Nanobody mutants against a bacterial HTH merR-type domain-containing protein

Target sequence: MMADGTLITIREIVKRHNVTSFTVNHYTDIGLLNVVSKKKNVRLYDASEVKERLKRIVELKDQGYPLRLIRMELLKG

Starting nanobody, numbered sequentially: QVQLVETGGGLVQAGGSLRLSCAASGNISSIDAMGWFRQAPGKQRELVAAIFSDGEIHYADSVKGRFTISRDNTKGSVYLQMNSLKPEDTAVYYCAAVLRYSRDRARRYWGRGTQVTVSS

Computed backbone of the complex, before any changes:
Amino acid sequence: MMADGTLITIREIVKRHNVTSFTVNHYTDIGLLNVVSKKKNVRLYDASEVKERLKRIVELKDQGYPLRLIRMELLKG
Amino acid sequence: QVQLVETGGGLVQAGGSLRLSCAASGNISSIDAMGWFRQAPGKQRELVAAIFSDGEIHYADSVKGRFTISRDNTKGSVYLQMNSLKPEDTAVYYCAAVLRYSRDRARRYWGRGTQVTVSS
Repeated sequence: MMADGTLITIREIVKRHNVTSFTVNHYTDIGLLNVVSKKKNVRLYDASEVKERLKRIVELKDQGYPLRLIRMELLKG
Repeated sequence: QVQLVETGGGLVQAGGSLRLSCAASGNISSIDAMGWFRQAPGKQRELVAAIFSDGEIHYADSVKGRFTISRDNTKGSVYLQMNSLKPEDTAVYYCAAVLRYSRDRARRYWGRGTQVTVSS
């Protein structure tokens, strides 16, 4: 896992990666995305980790993997 | 470490059936999922079916109702019964296994593949 120190919100993930907040929350709930910290109840994520994980998820979905198998492939992330 | 060997491929006419078998050997106690993938010439490898250690099953939409995945826990074998075969099912079929060694460590293994050819 690469950390670059840049922390982003769900709103920024949605904008940068063209995903819904529902998807980001769902991926967080099932362990595919990791909350690094919270400020005033706002979830913060490592920008580099999110980018890498979402790219990998898309690649596996394109090969027909269900989310359960994607979770197994990516371990906890 | 696990080794996977596929058998049962061949040439069959459209509408026919084939049964693929995959024998796993080695440290099979860590297997968390097994499944079948296929790759047609010029296409990306795609998931066909998966069976998880708790018995949950997943099928690709294109094969639902025609293919059945099953497994023999005592032998570490997984099977794919393929009915109502179509020319578009023609591909090399690969057995795959996911082994989980810890919460954060898993590894995927592949077989060599078996050719399935469905003629019209």

All structures were modelled, so every binding effect is a prediction rather than a measurement.

The first mutant put glutamate in place of Asp32, tyrosine in place of Phe52 and serine in place of Arg103. Swapped into the starting design, the initial reference, these were predicted to impair binding greatly. Asp32 (CDR1) had rested on target Met72, Phe52 (CDR2) on target Arg68, Leu69 and Met72, and Arg103 (CDR3) had grazed target Lys76. No reliable pose emerged to explain the loss.

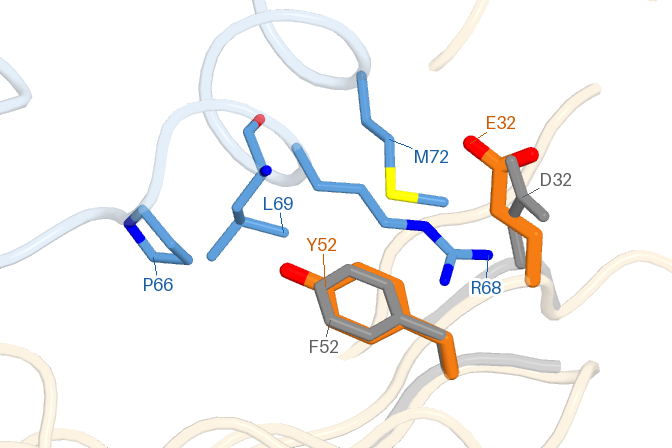
Tyrosine for Phe52 and glutamate for Asp32, overlaid on the reference pose near target Arg68, Leu69 and Met72, with old side chains gray, new ones orange and target residues blue. Each close-up shows one of several predicted models, with close polar atoms joined by dashes; a bond that most other predictions lack is treated as absent in the text.

With threonine in place of Asp32, lysine in place of Arg103 and isoleucine in place of Arg105, the target was expected to be held far more weakly. Only Asp32 had made a substantial contact, with target Met72. The complex could not be placed confidently, and the cause remained unclear.

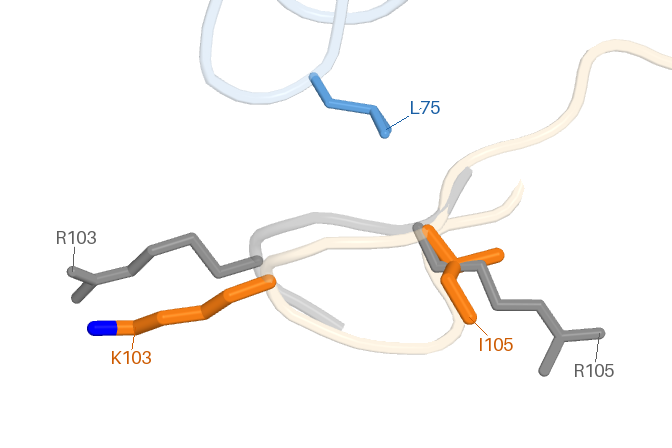
Lysine for Arg103 and isoleucine for Arg105, overlaid on the reference pose with target Leu75.

Proline in place of His58, tryptophan in place of Arg103 and lysine in place of Arg108 probably left the binder gripping much less tightly. His58 (CDR2) had lain against target Pro66, and Arg108 (CDR3) had formed a salt bridge with target Glu73. No dependable pose remained. Lysine kept the charge, but proline may have distorted the backbone.

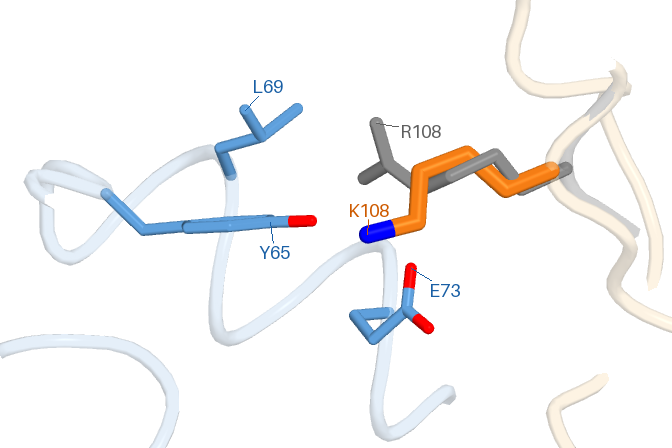
Lysine for Arg108, overlaid on the reference pose with target Tyr65, Leu69 and Glu73.

The prediction for tryptophan in place of Asp32 and glycine in place of Phe52 was much weaker binding. Both original residues had touched target Met72, and the mutant had no settled pose. Glycine removed the ring that also covered target Arg68 and Leu69, while tryptophan may have crowded its neighbours.

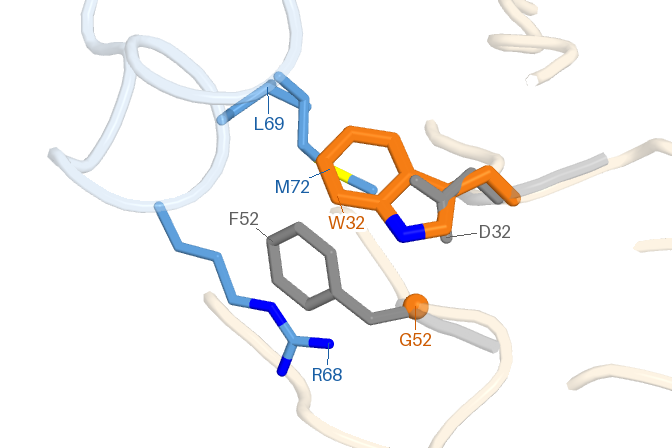
Tryptophan for Asp32 and glycine for Phe52, overlaid on the reference pose with target Arg68, Leu69 and Met72.

Introduced together, glutamate in place of Asp32, tyrosine in place of Phe52 and isoleucine in place of Val98 boosted predicted binding, and this mutant became the reference. Glu32 only brushed target Met72, and Tyr52 kept target Arg68 and Met72 but lost Leu69. In CDR3, Ile98 packed against target Leu69 and Met72, which valine had scarcely reached. The first mutant shared the mutations at 32 and 52, so isoleucine's extra carbon, the retention of Arg103, or both probably made the difference.

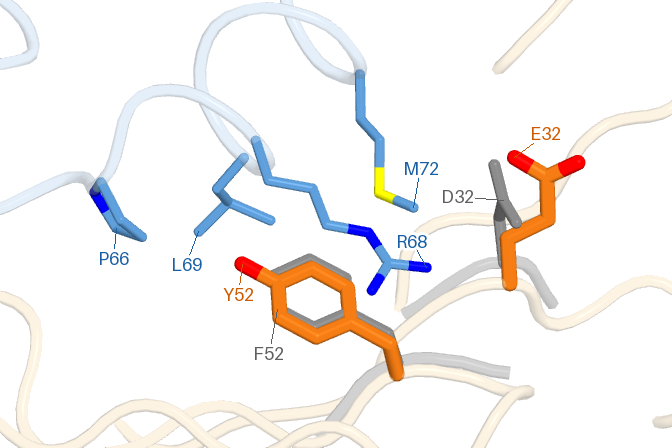
Tyrosine for Phe52 and glutamate for Asp32, with target Pro66, Arg68, Leu69 and Met72.

With threonine in place of Asp54 and tryptophan in place of Arg100, the modelled hold on the target was far weaker. Asp54 (CDR2) had paired with target Arg68, and Arg100 (CDR3) had skimmed target Met72, Leu75 and Lys76. No credible pose was found; the missing negative charge or the bulky ring could have been responsible.

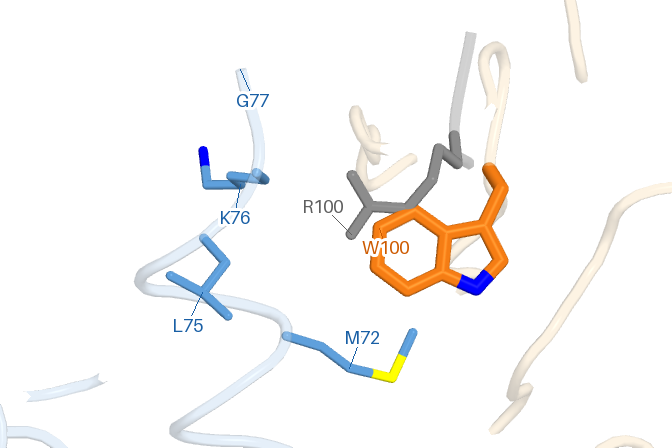
Tryptophan for Arg100, with target Met72, Leu75, Lys76 and Gly77.

Aspartate in place of Glu32, glutamate in place of Asp54 and aspartate in place of Glu56 likely left the binder attached less tightly. The pose shifted, and Asp32 gained a salt bridge with target Arg71. Glu54 still paired with target Arg68, but the shorter Asp56 hardly reached it. Since every charge was conserved, side-chain length apparently mattered.

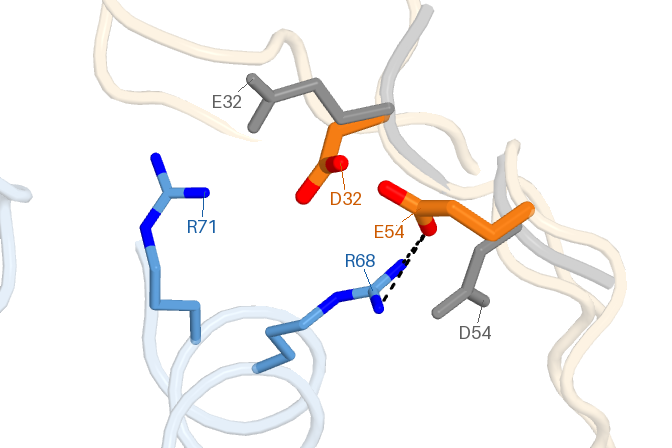
Aspartate for Glu32 and glutamate for Asp54 near target Arg68 and Arg71, with the old binder overlaid on the new pose.

Phenylalanine in place of Tyr52, arginine in place of Ser102 and isoleucine in place of Arg108 were predicted to weaken binding. Phe52 regained target Leu69, and position 102 stayed clear of the target. Arg108, although near the like-charged target Arg56, had hydrogen-bonded to target Tyr65 and paired with Glu73. Isoleucine could do neither, which plausibly accounted for the decline.

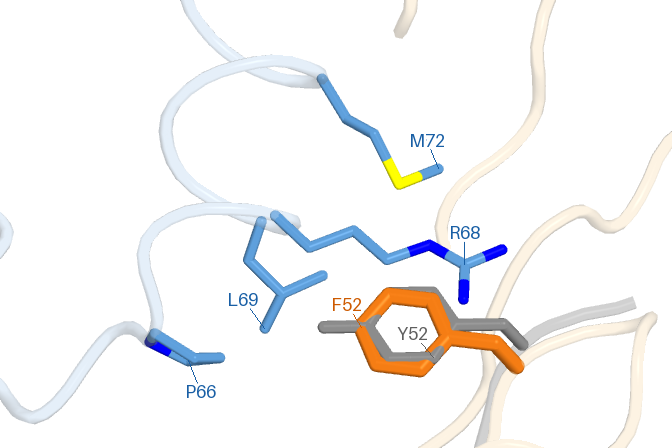
Phenylalanine for Tyr52, with target Pro66, Arg68, Leu69 and Met72.

Placed in the reference, histidine in place of Tyr52, asparagine in place of Asp104 and glycine in place of Arg108 sharply impaired computed binding. The pose became uncertain. Asp104 had only grazed target Lys76, so the likelier causes were a smaller, more polar ring against target Arg68 and Met72 and the loss of the arginine facing target Glu73.

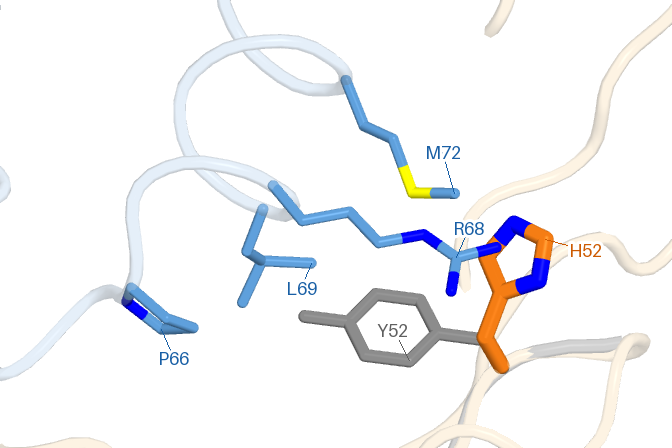
Histidine for Tyr52, overlaid on the reference pose with target Pro66, Arg68, Leu69 and Met72.

Given glutamine in place of Asp54, aspartate in place of Arg103 and serine in place of Arg108, the binder was expected to hold the target far more weakly. No trustworthy pose resulted. Arg103 had been peripheral, but the other mutations removed the charges that paired with target Arg68 and Glu73.

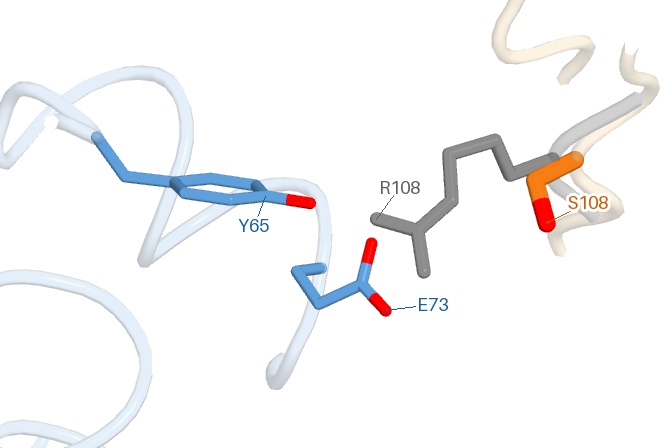
Serine for Arg108, overlaid on the reference pose with target Tyr65 and Glu73.

Aspartate in place of Tyr52, valine in place of His58 and leucine in place of Arg100 probably left binding much looser. Without a firm pose the cause was uncertain, but the rings against target Met72 and Pro66 were both gone. An acid at 52 might have suited target Arg68, yet offered little to the nonpolar methionine.

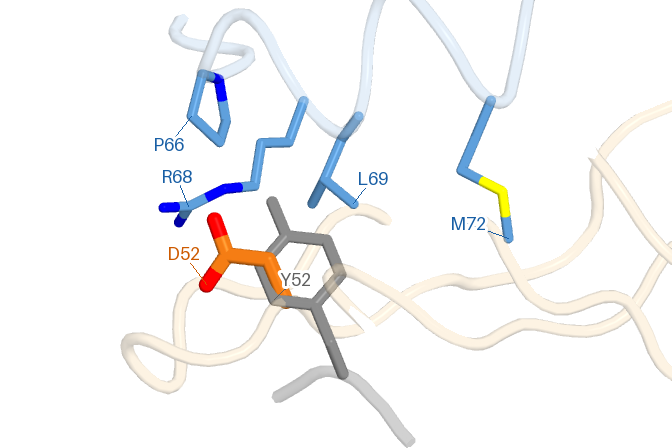
Aspartate for Tyr52, with target Pro66, Arg68, Leu69 and Met72.

The forecast for aspartate in place of Ala33 and proline in place of Arg108 was a steep fall in binding, and no convincing pose appeared. Ala33 (CDR1) had lain at the edge of target Leu69 and Met72, an unfavourable setting for a charge. Proline could not replace arginine's bonds to target Tyr65 and Glu73.

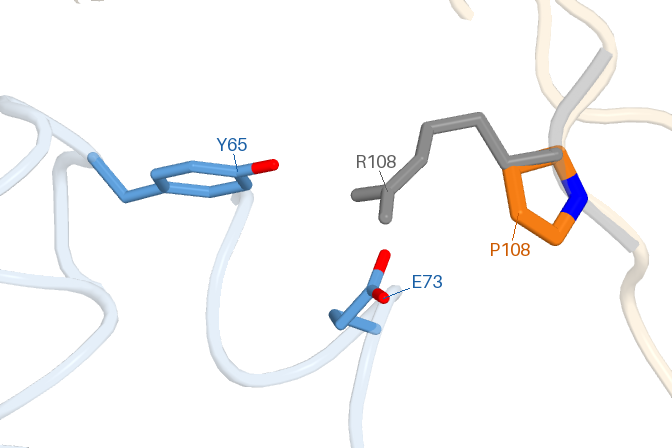
Proline for Arg108, overlaid on the reference pose with target Tyr65 and Glu73.

Added to the reference, glycine in place of Ser30 and leucine in place of Tyr101 greatly boosted predicted binding, and both were carried forward. Neither position, in CDR1 and CDR3 respectively, touched the target steadily before or after. However, binder Arg100 now packed against target Leu75, while binder Arg105 lay against target Lys76 and hydrogen-bonded to the Gly77 backbone. The pair may have let CDR3 settle onto the target's C-terminal end, though their contributions were not separated.

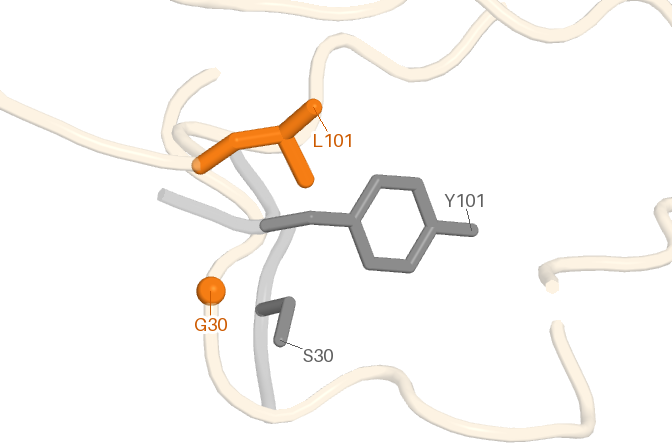
Glycine for Ser30 and leucine for Tyr101, with no target residue close enough to be drawn.

With phenylalanine in place of Tyr52, valine in place of Ile98 and methionine in place of Arg108, the predicted grip was far weaker. In an altered pose, Phe52 added target Leu69, while Val98 left it for target Arg71 and Leu75, keeping Met72. Met108 lay on target Met72 and Leu75, without the salt bridge to Glu73. The new packing apparently did not compensate.

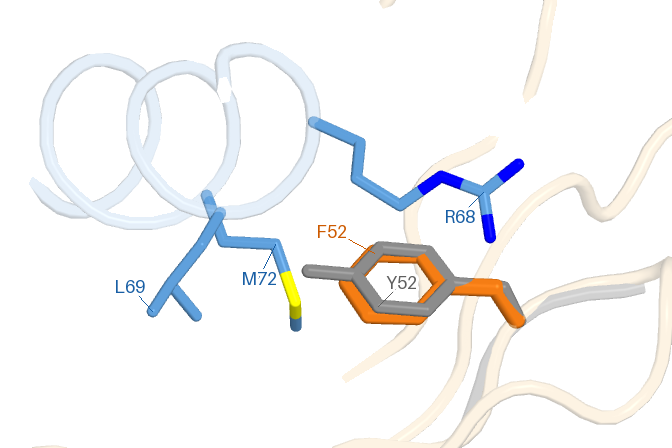
Phenylalanine for Tyr52 near target Arg68, Leu69 and Met72, with the old binder overlaid on the new pose.

Alanine in place of Ile98, glycine in place of Asp104 and isoleucine in place of Arg108 likely left the binder far less tightly bound. Ala98 lost target Leu69 and scarcely met Met72, Gly104 lost a backbone hydrogen bond to target Lys76, and Ile108 could not pair with target Glu73. CDR3 seemed to slip, with binder Ala106 moving from target Leu75 and Lys76 to Met72.

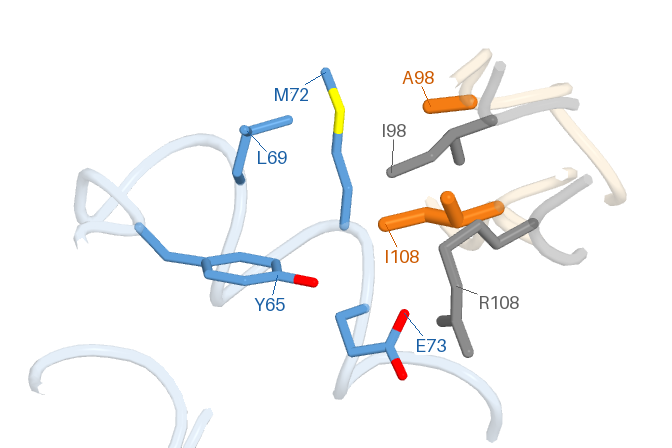
Isoleucine for Arg108 and alanine for Ile98, with target Tyr65, Leu69, Met72 and Glu73.

Leucine in place of Glu56, valine in place of Ile98 and phenylalanine in place of Arg107 were expected to weaken binding severely. The pose was unresolved. Arg107 had merely brushed target Gly77, so suspicion fell on the lost salt bridge to target Arg68 and the smaller side chain facing target Leu69 and Met72.

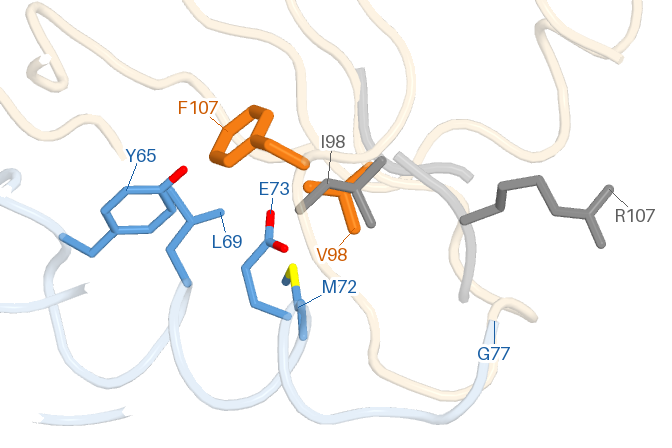
Valine for Ile98 and phenylalanine for Arg107, overlaid on the reference pose with target Tyr65, Leu69, Met72, Glu73 and Gly77.

Built into the reference, threonine in place of Arg103, histidine in place of Asp104 and asparagine in place of Arg107 greatly impaired modelled binding. Positions 103 and 107 lost light contacts with target Leu75 and Gly77, and position 104 lost its backbone bond to target Lys76. Binder Arg100 and Arg105 also lost their contacts with the target's end, suggesting that the replaced residues had supported the loop's shape.

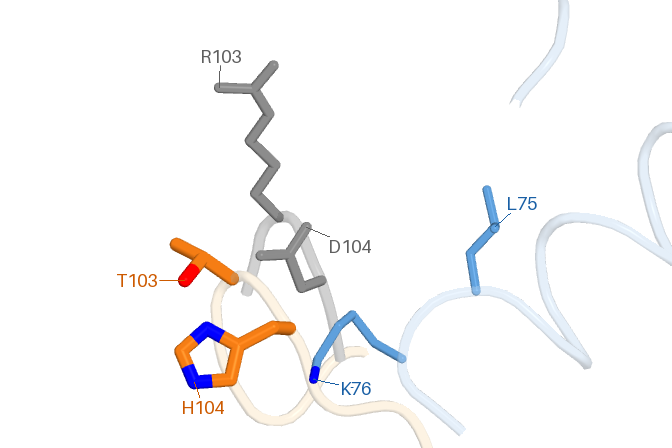
Histidine for Asp104 and threonine for Arg103, with target Leu75 and Lys76.

The best design carried Gly30, Glu32, Tyr52, Ile98 and Leu101. It was predicted to bind far better than the start, with a moderately confident interface.

Final sequence: QVQLVETGGGLVQAGGSLRLSCAASGNISGIEAMGWFRQAPGKQRELVAAIYSDGEIHYADSVKGRFTISRDNTKGSVYLQMNSLKPEDTAVYYCAAILRLSRDRARRYWGRGTQVTVSS

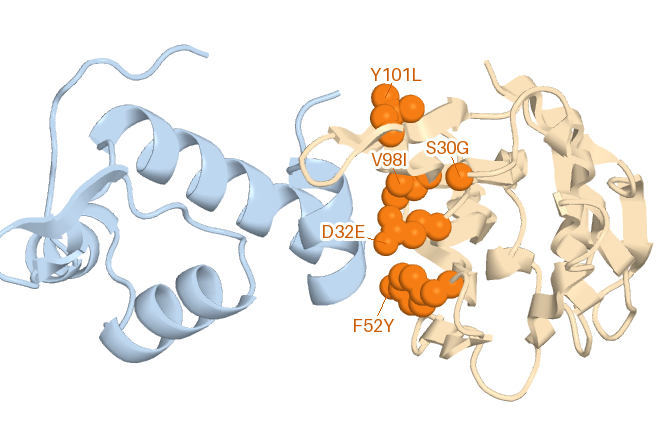
The final complex, with the target pale blue, the binder pale orange and side chains differing from the start as orange spheres.

The predictions favored nonpolar cover for target Leu69 and Met72, with isoleucine at binder position 98 and an aromatic ring at 52, flanked by charge pairs: binder Asp54 and Glu56 with target Arg68, and binder Arg108 with target Glu73. Binder His58 rested on target Pro66, and the untested framework residues Phe37, Gln44 and Leu47 held the target stretch from Asp62 to Tyr65. The favored CDR3, in a binder with Gly30 and Leu101, gripped target Leu75 to Gly77 through Arg100, Asp104, Arg105 and Ala106, with backbone hydrogen bonds playing a large part.

The models disfavored replacing Arg108, neutralizing or shortening the acids facing target Arg68, putting small or polar residues at 52, shrinking Ile98, and disturbing the CDR3 tip. Because mutations always came in groups, these preferences were inferred from combinations and not established for any single residue.